User: The target is a DUF1579 domain-containing protein from Dyadobacter.

Target sequence: MEKTPELHLLNRLAGKWKTTGKLGKEATTNNIEGTDTYEWIPGGFFLLHTVDVIMDGERKQSIEVIGYDLLSGTYPMHFYDDIGESGGMSGSFDGDKWTISSPEMRFHGAFTQNDQVLSGTWERYVGSSWRYLMDIRLEKMQ

Starting antibody Fv, numbered sequentially along each chain: VH: QVQLVQSGAEVKKPGASVKVSCKASGYSVRLYPMHWVRQAPGQGLEWMGYIDFLDGEAKYNEKFKGKATMTSDTSASTAYMELSSLRSDDTAVYYCARAHLLGVGTFDYWGQGTTVTVSS VL: DIVMTQSPSTLSASVGDRVTITCKASQSISTKLAWYQQKPGKAPKLLISDASTLQSGVPSRFSGSGSGTEFTLTISSLQPDDFATYFCQQAYSSTLTFGQGTKLEIK

All structures and binding effects here are computed, and would need experiments to confirm them.

What does heavy-chain Y27→R do?

Model: It is predicted to diminish binding. In CDR-H1, Y27 only grazes target E58. Arginine forms a salt bridge with target D82, hydrogen-bonds to the R59 backbone and rests against I83, but lies near the positive K60. The antibody shifts, and heavy-chain S28 trades target M55 and D56 for E58. Repulsion and displacement may outweigh the new bonds.

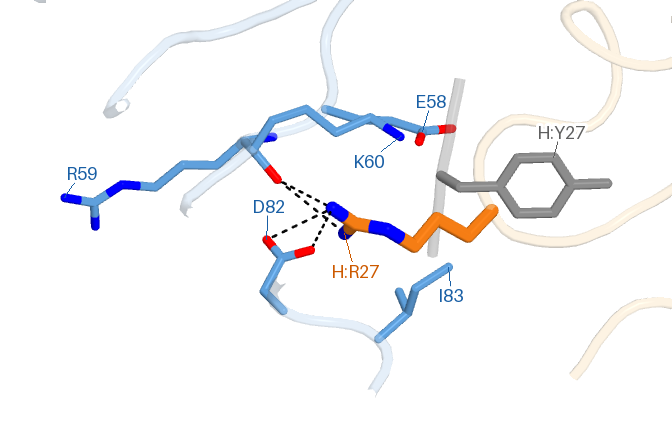
Heavy-chain Y27→R near target E58, K60 and D82, with the old side chain gray, the new one orange and target residues blue. Here and below, any dashes link polar atoms that lie close in one sampled model; a bond that most other predictions lack is treated as absent in the text.

User: What about heavy-chain Y50→R/R98→E?

Model: Predicted binding is weaker. CDR-H2 position 50 loses most of its contact with target V126, and CDR-H3 position 98 loses its salt bridge to target E85. Heavy-chain Y32 also stops hydrogen-bonding to that glutamate. Reversing a charge beside an acidic partner is a plausible cost, though either mutation could contribute.

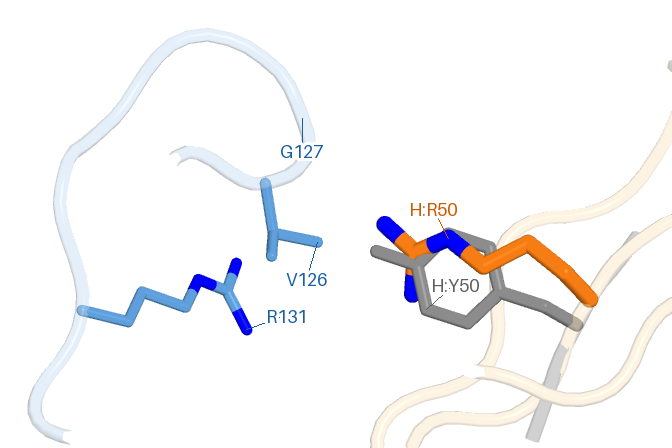
Heavy-chain Y50→R beside target V126, G127 and R131.

User: And heavy-chain Y50→T alone?

Model: This is predicted to be neutral. Threonine makes no lasting target contact, which suggests that the tyrosine's packing against target V126 is dispensable.

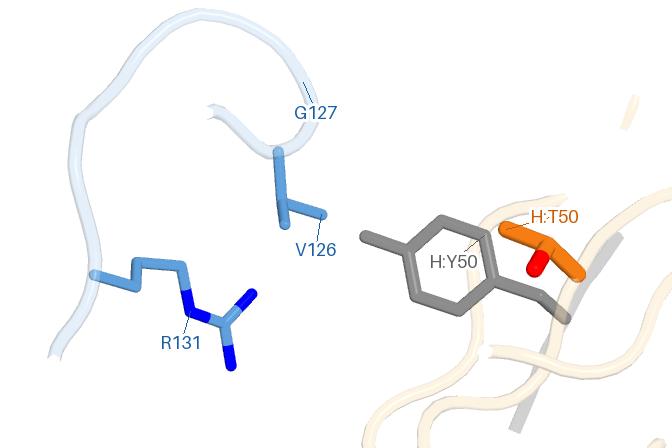
Heavy-chain Y50→T with target V126, G127 and R131.

User: How does heavy-chain G103→Y fare?

Model: It is predicted to be strongly deleterious. This CDR-H3 glycine lightly brushes target E104. The mutant cannot be placed reliably on the target, so its contacts offer no explanation. The loop may need glycine's flexibility or lack room for a ring.

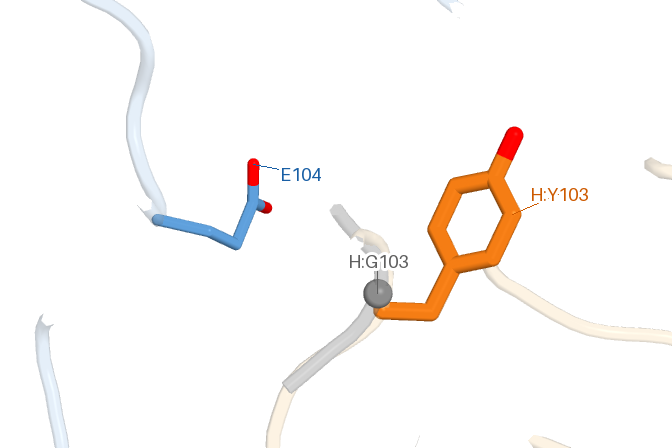
Heavy-chain G103→Y near target E104.

User: What happens with heavy-chain Y50→H?

Model: Predicted binding is essentially unchanged. The smaller ring only skims target V126, again suggesting that close packing there adds little.

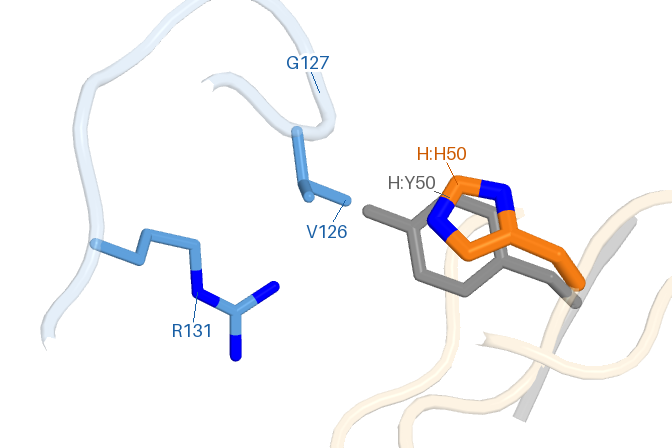
Heavy-chain Y50→H alongside target V126, G127 and R131.

User: And heavy-chain D55→G?

Model: The mutation is predicted to be neutral, so the starting antibody remains the best design so far. CDR-H2 loses a salt bridge to target R131, and neighboring heavy-chain L54 loses its packing with target L23 and G24. These losses do not explain the tolerance, although salt bridges often barely repay the cost of shedding water.

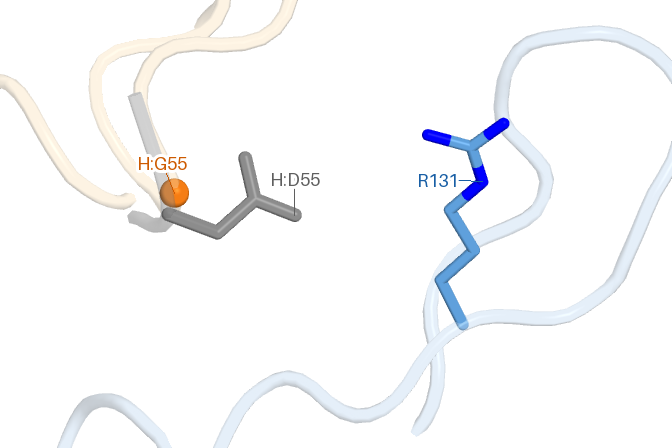
Heavy-chain D55→G next to target R131.

User: What is the effect of heavy-chain S28→I?

Model: It is predicted to boost binding greatly, making this mutant the best design so far. The CDR-H1 serine touches target M55 and hydrogen-bonds to D56. Isoleucine gives up that bond but lies against target M55, E58 and K60. Its larger nonpolar surface probably suits the methionine and the hydrocarbon stems of the two charged residues. Nearby, heavy-chain R30 gains a hydrogen bond to the target L23 backbone, while a few other contacts lapse.

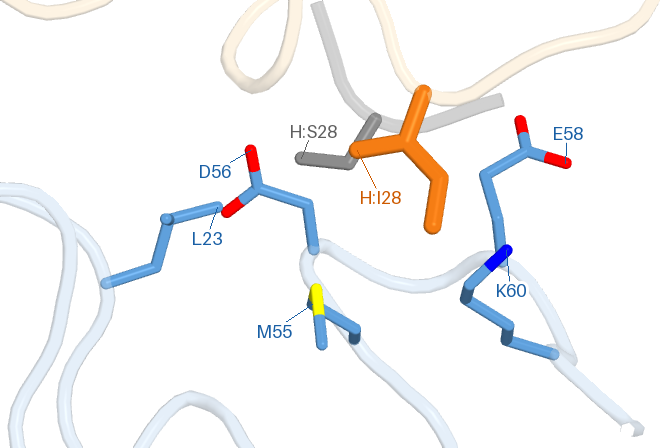
Heavy-chain S28→I among target M55, D56, E58 and K60.

User: With that mutation kept, what does heavy-chain V104→G do?

Model: The mutant is predicted to bind more tightly and becomes the best design so far. The CDR-H3 valine sits against target E104, whereas glycine hardly reaches it, so contacts do not account for the gain. Glycine might let the loop adopt a less strained shape.

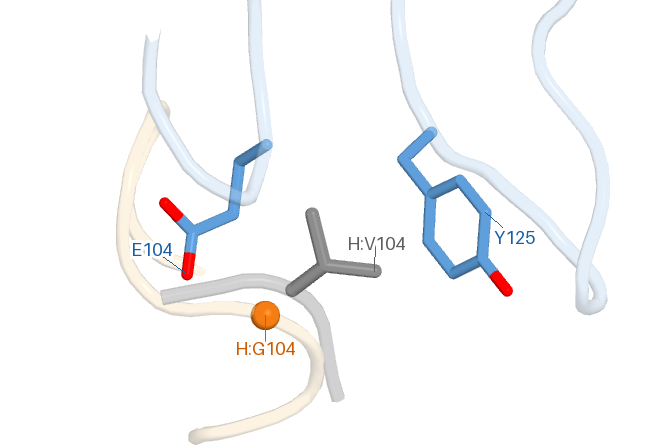
Heavy-chain V104→G near target E104 and Y125.

User: What if heavy-chain P33→F is added?

Model: Predicted binding is weaker. Both side chains contact target R124 and V126 from CDR-H1. With phenylalanine, heavy-chain D52 gains a salt bridge to target R131, but the heavy-chain L31 backbone loses its hydrogen bond to target R124, and heavy-chain Y50 parts from target G127. The bulky ring may displace its neighbors.

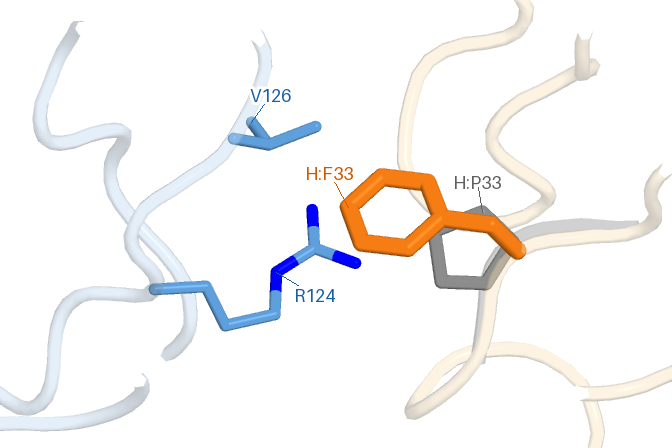
Heavy-chain P33→F beside target R124 and V126.

User: How about heavy-chain L102→V?

Model: That is predicted to be deleterious. The CDR-H3 leucine spans target F79, G87, E104 and M105, while valine keeps only F79. It seems too short to cover this largely nonpolar patch.

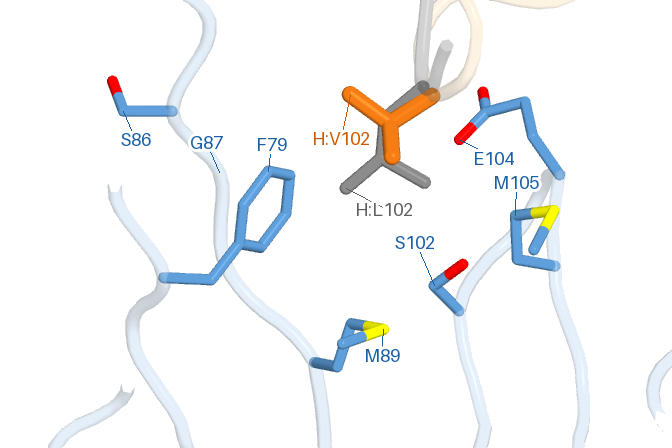
Heavy-chain L102→V with target F79, G87, M89, E104 and M105.

User: What does heavy-chain P33→V/Y109→H give?

Model: The pair is predicted to be beneficial, and both mutations join the best design so far. Valine touches target R124 and V126 more lightly than proline. In CDR-H3, Y109 has only glancing contact with target I83, whereas histidine hydrogen-bonds to target E85, which heavy-chain Y32 releases. Heavy-chain Y27 also settles against target I83, and heavy-chain D52 pairs with target R131. The new polar contacts may help, but neither mutation can be credited alone.

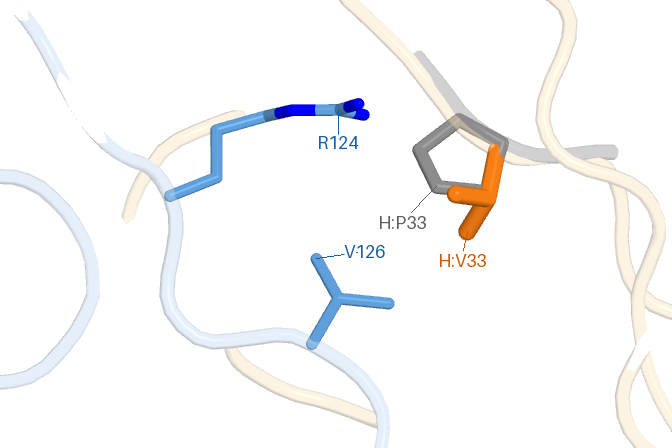
Heavy-chain P33→V next to target R124 and V126.

User: From there, what about heavy-chain E57→W/G104→V?

Model: This mutant is predicted to bind more weakly. In CDR-H2, tryptophan replaces a salt bridge to target R131 with simple packing. The restored valine contacts target E104 and bonds to it through its backbone, but heavy-chain I28 loses target E58, and heavy-chain H109 loses its bond to target E85. Given the earlier single mutation at heavy-chain 104, valine probably bears some of the cost; tryptophan's share is unclear.

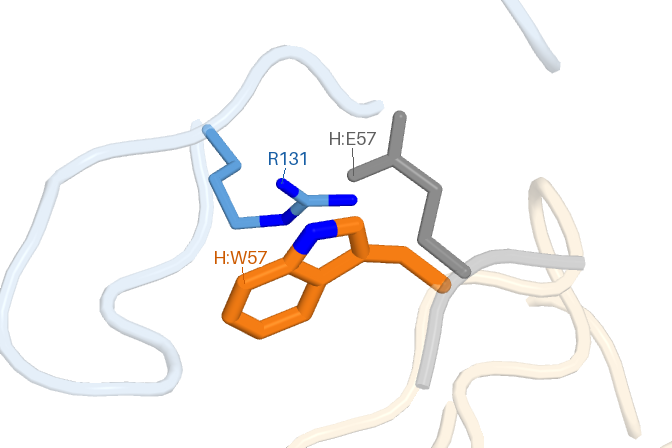
Heavy-chain E57→W beside target R131.

User: And heavy-chain Y32→F/H100→R?

Model: Together they are predicted to diminish binding. Either ring at CDR-H1 position 32 only grazes target I83, E85 and R124. In CDR-H3, H100 rests on target E85 and hydrogen-bonds to the S86 backbone, while arginine scarcely engages either. The bond from heavy-chain H109 to target E85 also disappears. A looser fit around that glutamate is a likely cause, though the two mutations are not separated.

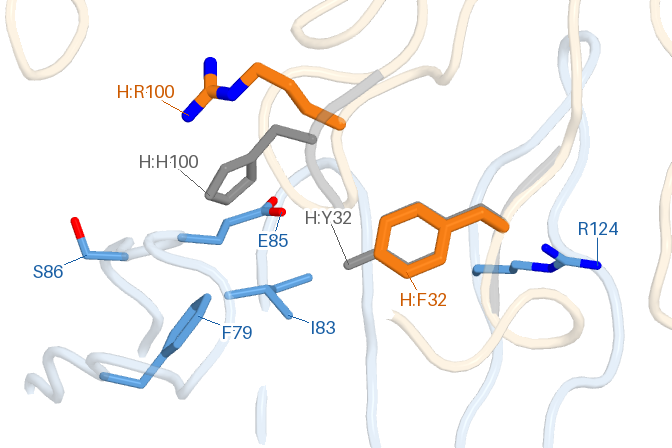
Heavy-chain Y32→F/H100→R near target I83, E85, S86 and R124.

User: What does heavy-chain H100→Y do?

Model: Predicted binding is weaker. Tyrosine loses histidine's hold on target E85 and only brushes S86, and heavy-chain L102 slips off target F79 and G87. New contacts elsewhere, including a hydrogen bond from heavy-chain Y32 to target E85, apparently do not compensate. As with arginine, a larger side chain may fit poorly where the compact histidine sits.

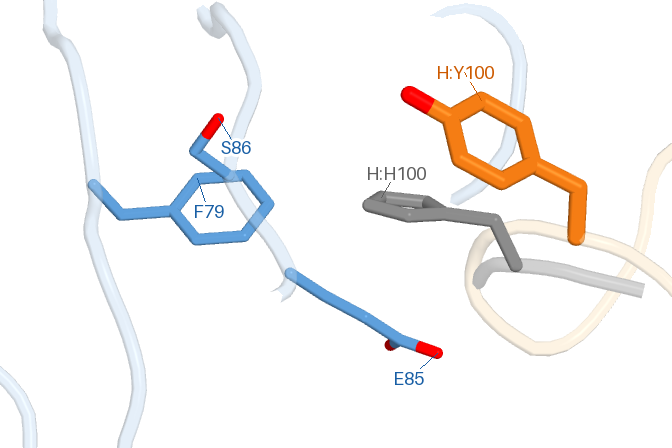
Heavy-chain H100→Y with target F79, E85 and S86.

User: Which design is best overall?

Model: The heavy-chain S28→I/P33→V/V104→G/Y109→H mutant, with the light-chain sequence unchanged. It is predicted to bind much more tightly than the starting antibody, and its interface is modelled with confidence.

Its sequence: VH: QVQLVQSGAEVKKPGASVKVSCKASGYIVRLYVMHWVRQAPGQGLEWMGYIDFLDGEAKYNEKFKGKATMTSDTSASTAYMELSSLRSDDTAVYYCARAHLLGGGTFDHWGQGTTVTVSS VL: DIVMTQSPSTLSASVGDRVTITCKASQSISTKLAWYQQKPGKAPKLLISDASTLQSGVPSRFSGSGSGTEFTLTISSLQPDDFATYFCQQAYSSTLTFGQGTKLEIK

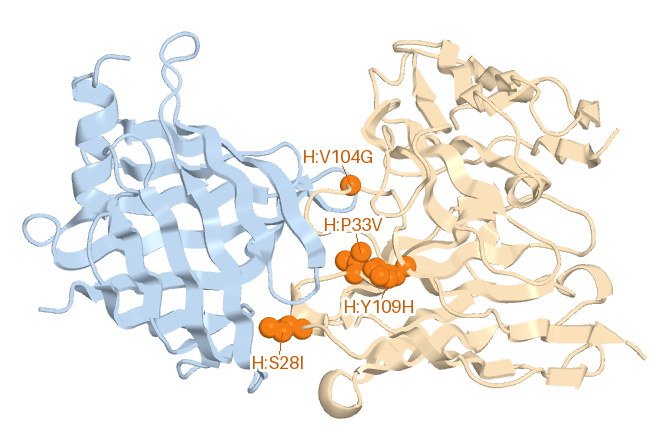
The whole final complex, with the target pale blue, the antibody pale orange and the mutated side chains as orange spheres.

User: What does this target want from a binder?

Model: The predictions favor an interface carried by the heavy-chain loops, with aliphatic side chains long enough to cover the target's nonpolar patches. Heavy-chain I28 lies across target M55, E58 and K60, and heavy-chain L102 covers the area around target F79, M89 and M105. Heavy-chain L31 and L54, neither varied here, add packing at target L133.

They also favor polar partners around target E85, supplied by heavy-chain R98, H100 and H109, and glycine at heavy-chain 103 and 104. Heavy-chain R30 pairs with target E26 and D56, while the acidic heavy-chain D52, D55 and E57 meet target R131, the first also reaching target R124. Heavy-chain D55→G, Y50→T and Y50→H are each tolerated, at least in the starting antibody.

On the heavy-chain side, the predictions argue against arginine at 27, bulky aromatic rings at 33, 100 or 103, and a shorter side chain at 102. Charge reversal at 98 also looks unfavorable, though that evidence comes only from a double mutant.